The binder covers an exposed stretch of strand, with the loops and helix beside it, on a phage tail terminator protein from Sulfitobacter. The sequence shown may be just one domain of that protein.

The target sequence is MIDDVIARLKERVTDLRRVEGAAGFTAIMERRAWPENTPAAYVIPVSLAGGAATGGANSYLQATVETIGVVLILRPNDRLGTRGIEPVEGLKADVIAALAGWAPGDQTGDFTLKGGRMTNVQAGAFAYQIDFAISDQLRILS

The starting design, a 77-residue helical minibinder, is SMSLEEKVKAILDEQIADEAIENLKDLSEGEIEEVIEVLFGIVVSQLKRQGVDVSSEETKEEIRRIIREVVKKLRSQ

Every structure and outcome here is computed, and none has been tested by experiment. Each mutant carries one swap in the binder and is compared with the incumbent, the best design so far.

Does swapping alanine 17 to glutamine, in a loop that packs on target Arg117 and Thr119 and makes a backbone hydrogen bond with Met118, sacrifice binding strength? Yes, predicted strength falls, and the starting design stays. The mutant has no reliable placement, perhaps because a longer side chain crowds the backbone pairing.

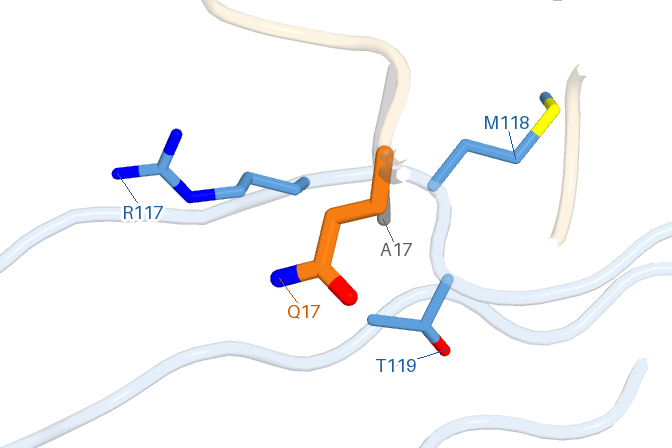
Alanine 17 to glutamine beside target Arg117, Met118 and Thr119, with the old side chain gray, the new one orange and target residues blue. Only one of the repeated predictions is pictured each time, with dashes for its possible hydrogen bonds; the text goes by what most predictions agree on, which may be fewer bonds.

Is asparagine 23 to glutamine worth synthesizing for tighter binding, given that this second-helix residue packs on target Val121 and hydrogen-bonds to its backbone? Likely so: predicted binding improves, and this becomes the incumbent. Glutamine keeps both contacts and also packs on target Asn120, probably thanks to its extra methylene.

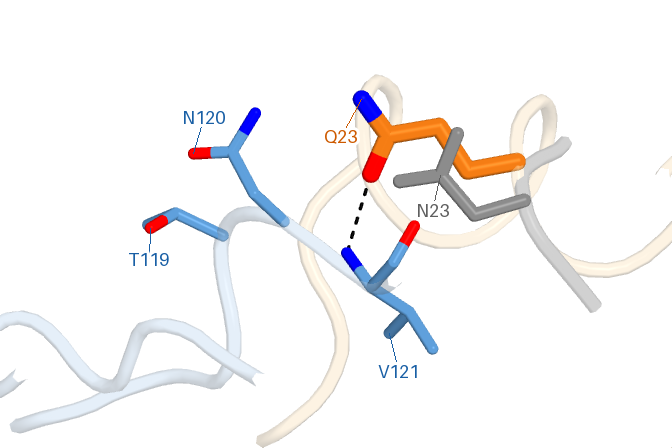
Asparagine 23 to glutamine, with target Thr119, Asn120 and Val121.

Which way does affinity move with isoleucine 16 to leucine, at a loop position that only grazes target Met118? Upward, by prediction, and the swap is kept. Leucine packs on Met118, though some contacts with target Arg117 and Glu89 lapse. Branching farther from the backbone may fit the methionine better.

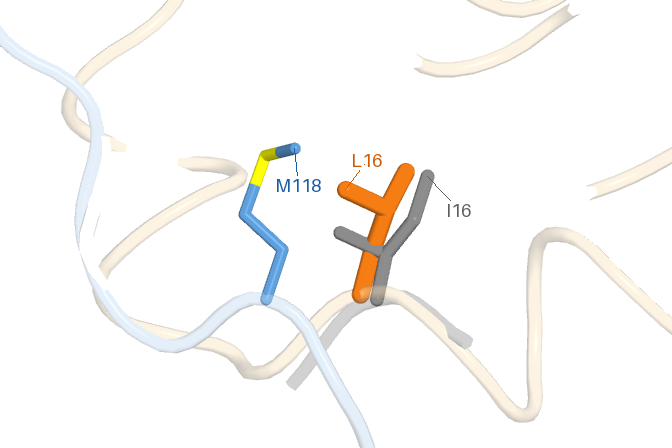
Isoleucine 16 to leucine, with target Met118.

Does leucine 27 to tyrosine, in the loop resting on target Val121 and Gln122, compromise recognition? Yes, predicted recognition suffers badly, and leucine stays. No dependable complex emerges, which suggests that the rigid ring is too large here.

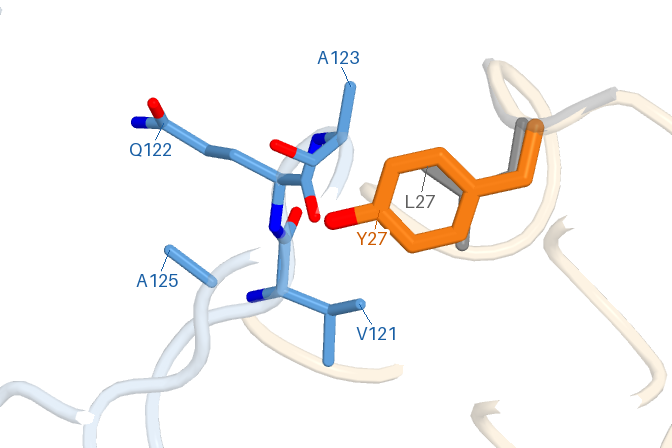
Leucine 27 to tyrosine, laid onto the earlier design's pose, with target Val121, Gln122, Ala123 and Ala125.

Is strength sacrificed by glutamate 19 to glutamine, where the second helix brushes target Thr119 and Asn120? No, predicted strength is about the same, and the incumbent stands. Glutamine touches them just as lightly, so the charge seems dispensable.

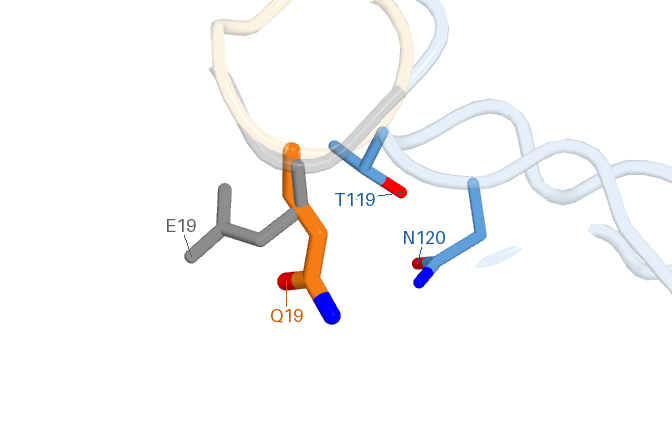
Glutamate 19 to glutamine, with target Thr119 and Asn120.

Would leucine 16 to tryptophan, replacing the side chain packed on target Met118, be worth making? No, it is predicted to bind far worse and is dropped. The mutant finds no convincing position on the target, probably because the indole overfills a space that suits leucine.

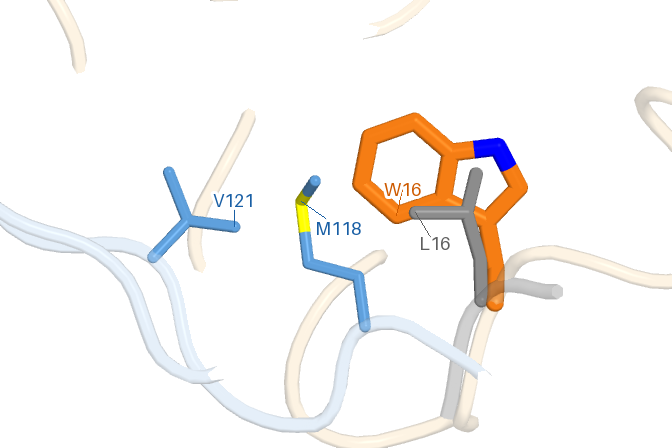
Leucine 16 to tryptophan, with target Met118 and Val121.

Where does affinity go with valine 38 to phenylalanine, a third-helix position packed on target Phe126? Downward, as modelled, so valine stays. The ring adds contacts with target Leu74, Val88 and Met118, but the binder loses packing on Asn120, Gln122 and Ala123. The bulk may lever that end of the interface away.

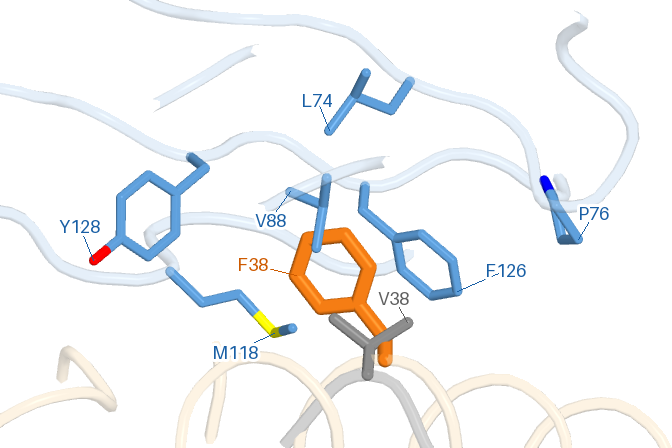
Valine 38 to phenylalanine, with target Leu74, Pro76, Val88, Met118, Phe126 and Tyr128.

Is recognition compromised by alanine 20 to methionine, where the second helix lies against target Met118, Thr119 and Asn120 and bonds to the Thr119 backbone? Yes, predicted recognition weakens, and alanine stays. Methionine reaches target Val121, but the backbone bond disappears, as does the bond from binder Gln15 to target Gly116. A small residue probably lets the chains sit closer.

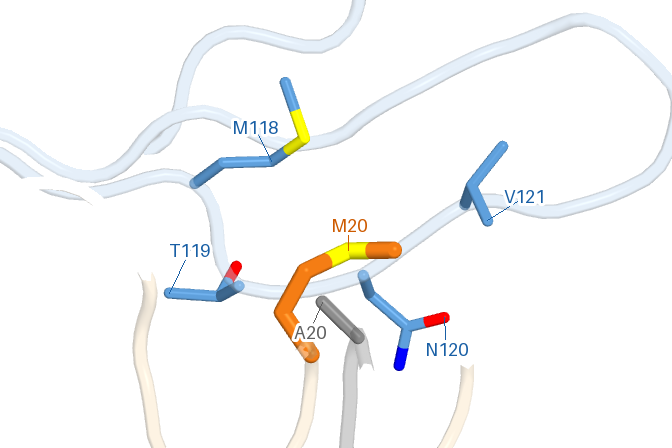
Alanine 20 to methionine, with target Met118, Thr119, Asn120 and Val121.

Does glycine 41 to histidine, a third-helix position hardly in contact with target Glu89, cost binding strength? No, predicted strength improves, and the mutant takes over. Histidine packs on target Glu86, while binder Ile42 regains target Val88 and binder Ser45 bonds again to Glu89. The polar ring plausibly fills a gap beside this acidic patch, and replacing glycine may steady the helix.

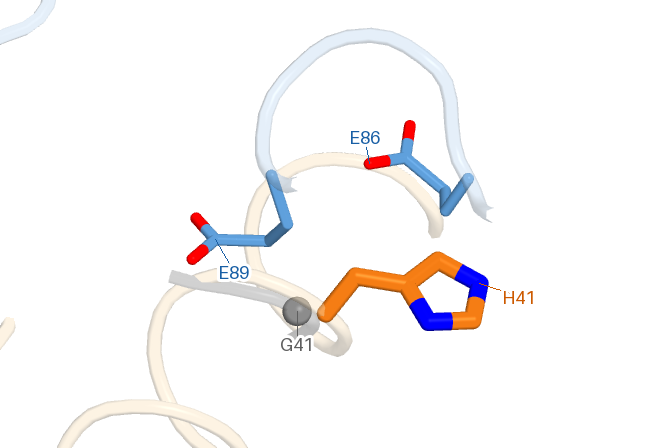
Glycine 41 to histidine, with target Glu86 and Glu89.

Is alanine 17 to lysine worth making, at the loop residue that packs on target Arg117 and Thr119 and pairs with the Met118 backbone? No, predicted binding is far worse, and alanine remains. Lysine keeps the pairing and Thr119 but loses Arg117. As with glutamine, length may be the trouble, here compounded by like charges.

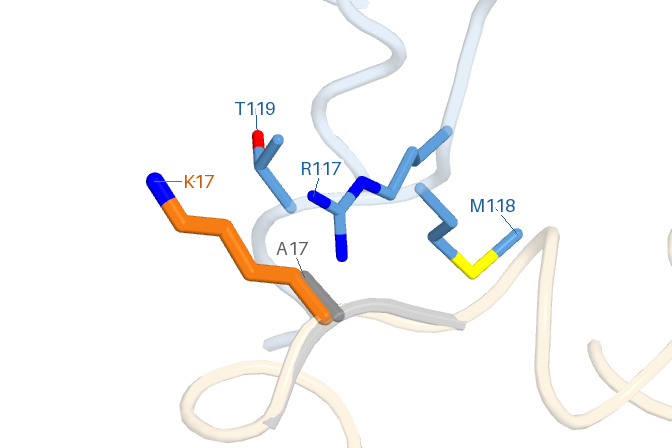
Alanine 17 to lysine, with target Arg117, Met118 and Thr119.

How does affinity respond to glutamate 31 to leucine, where the third helix packs on target Ala123? The prediction drops steeply, so glutamate stays. Leucine still packs on Ala123, and a hydrogen bond the incumbent makes from binder Glu19 to target Asn120 is lost. These contacts hardly explain so large a fall.

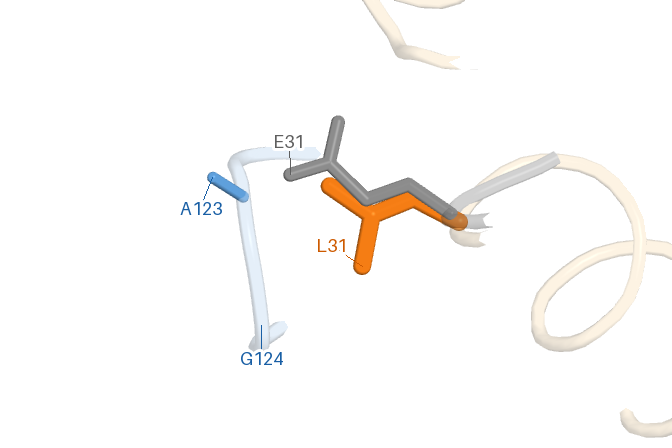
Glutamate 31 to leucine, with target Ala123 and Gly124.

Does serine 45 to methionine harm recognition, given that this third-helix serine packs on target Glu89 and hydrogen-bonds to it? Yes, modelled recognition declines, and serine stays. Methionine keeps the packing but has no hydroxyl to offer the carboxylate, a likely reason for the decline.

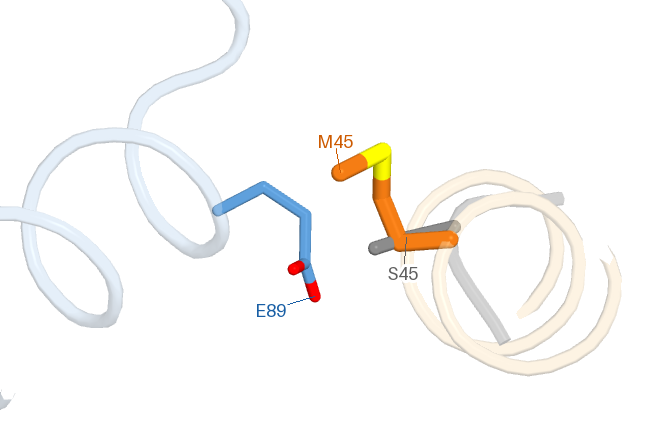
Serine 45 to methionine, with target Glu89.

Does glutamate 19 to isoleucine, at the residue now hydrogen-bonded to target Asn120, sacrifice strength? Yes, heavily in the prediction, and it is discarded. Isoleucine packs along target Met118 through Val121, and binder Asp18 gains a salt bridge to target Arg117, but binder Gln15, Leu16 and Ala17 each lose a contact. Since glutamine was tolerated, the branched, nonpolar side chain may be pulling this segment out of place.

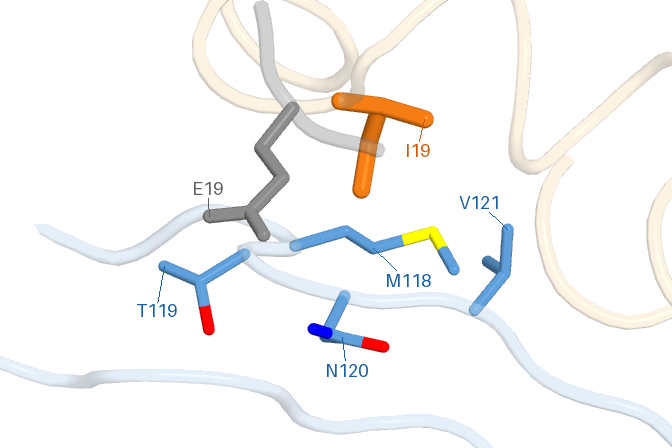
Glutamate 19 to isoleucine, with target Met118, Thr119, Asn120 and Val121.

Is histidine 41 to asparagine, changing the residue packed on target Glu86, a candidate for synthesis? No, it is expected to bind worse, and histidine stays. Asparagine still touches Glu86, though binder Glu31 leaves target Ala123. The larger ring may fill the gap better than either an amide or glycine.

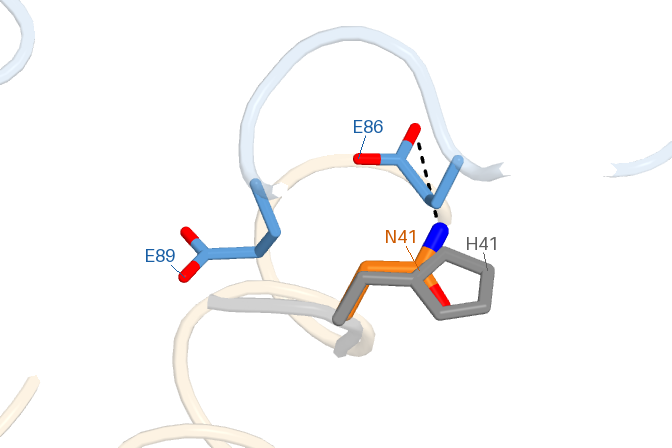
Histidine 41 to asparagine, with target Glu86 and Glu89.

Which direction does affinity take with leucine 16 to asparagine, at the loop's contact with target Met118? Sharply downward, by prediction, so leucine stays. No trustworthy pose results. Asparagine is near leucine in size but polar, so alongside isoleucine and tryptophan it suggests that both shape and hydrophobicity matter.

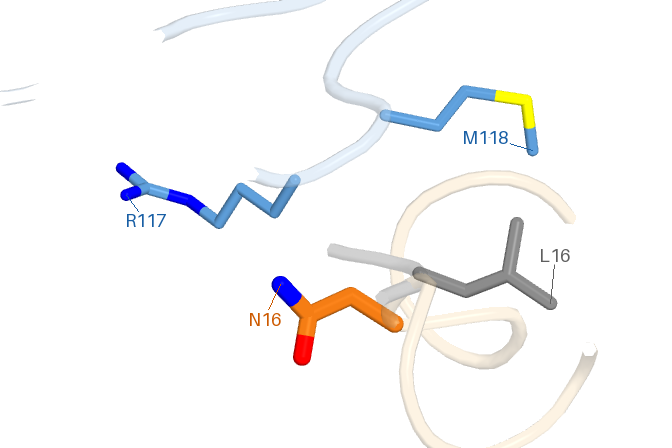
Leucine 16 to asparagine, with target Arg117 and Met118.

Does recognition suffer with glutamine 23 to aspartate, where glutamine packs on target Asn120 and Val121 and bonds to the Val121 backbone? Yes, computed recognition is poorer, and glutamine stays. Aspartate holds Val121 but loses Asn120, as do binder Glu19 and Ala20. Like the original asparagine, it may simply be too short.

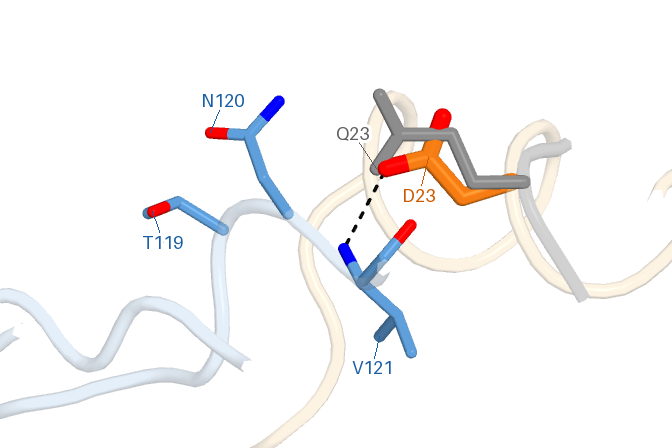
Glutamine 23 to aspartate, with target Thr119, Asn120 and Val121.

Is any strength given up by glutamine 46 to isoleucine, a third-helix residue that skims target Lys92? No, predicted strength is essentially preserved, and the incumbent remains. Isoleucine makes no lasting target contact, so this position probably lies outside the working interface.

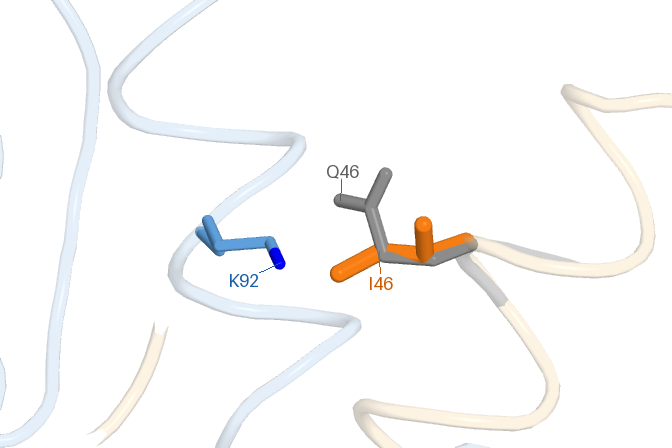
Glutamine 46 to isoleucine, with target Lys92.

Is leucine 24 to phenylalanine, at a second-helix site in faint contact with target Val121, worth synthesizing? Probably not; predicted binding looks unchanged, and leucine stays. The ring packs on Val121 while binder Glu19 loses its bond to target Asn120, and the two effects may cancel.

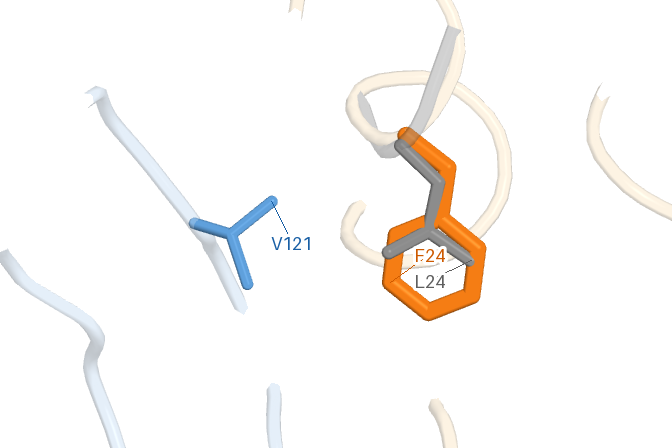
Leucine 24 to phenylalanine, with target Val121.

The best design overall combines asparagine 23 to glutamine, isoleucine 16 to leucine and glycine 41 to histidine. It is predicted to bind far better than the starting design, with a confidently modelled interface.

Its sequence is SMSLEEKVKAILDEQLADEAIEQLKDLSEGEIEEVIEVLFHIVVSQLKRQGVDVSSEETKEEIRRIIREVVKKLRSQ

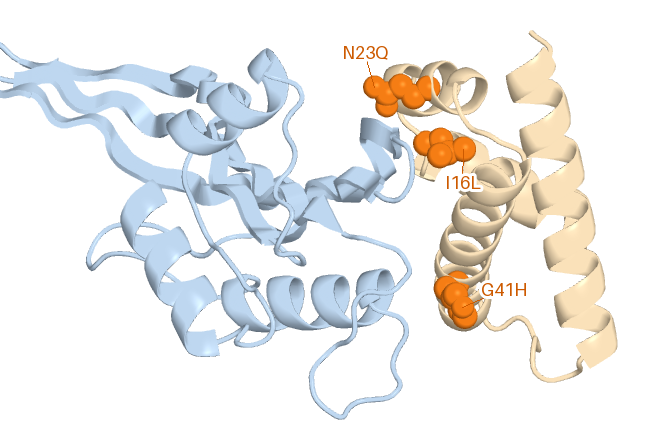
The whole final complex, with the target pale blue, the binder pale orange and the side chains that differ from the start as orange spheres.

What does this target want from a binder? The predictions favor a close fit along its strand from Gly116 to Gln122. Binder Gln15, never varied, hydrogen-bonds to target Gly116, Met118 and Tyr128, while small alanines at binder positions 17 and 20 let the backbones pair. Leucine suits position 16 against target Met118, a polar glutamate or glutamine suits 19, and glutamine at 23 spans target Asn120 and Val121.

Elsewhere on the binder, the predictions favor leucine over tyrosine at 27, glutamate over leucine at 31, and a compact valine at 38 against target Phe126. Binder Ile42, also never varied, packs on target Val88 and Tyr128, while histidine at 41 and serine at 45 meet target Glu86 and Glu89. The models argue against long side chains at 17 and 20, large rings at 16, 27 and 38, a polar residue at 16, and nonpolar replacements at 19, 31 and 45. Extra contacts at one position tend not to help when they unseat the rest of the interface.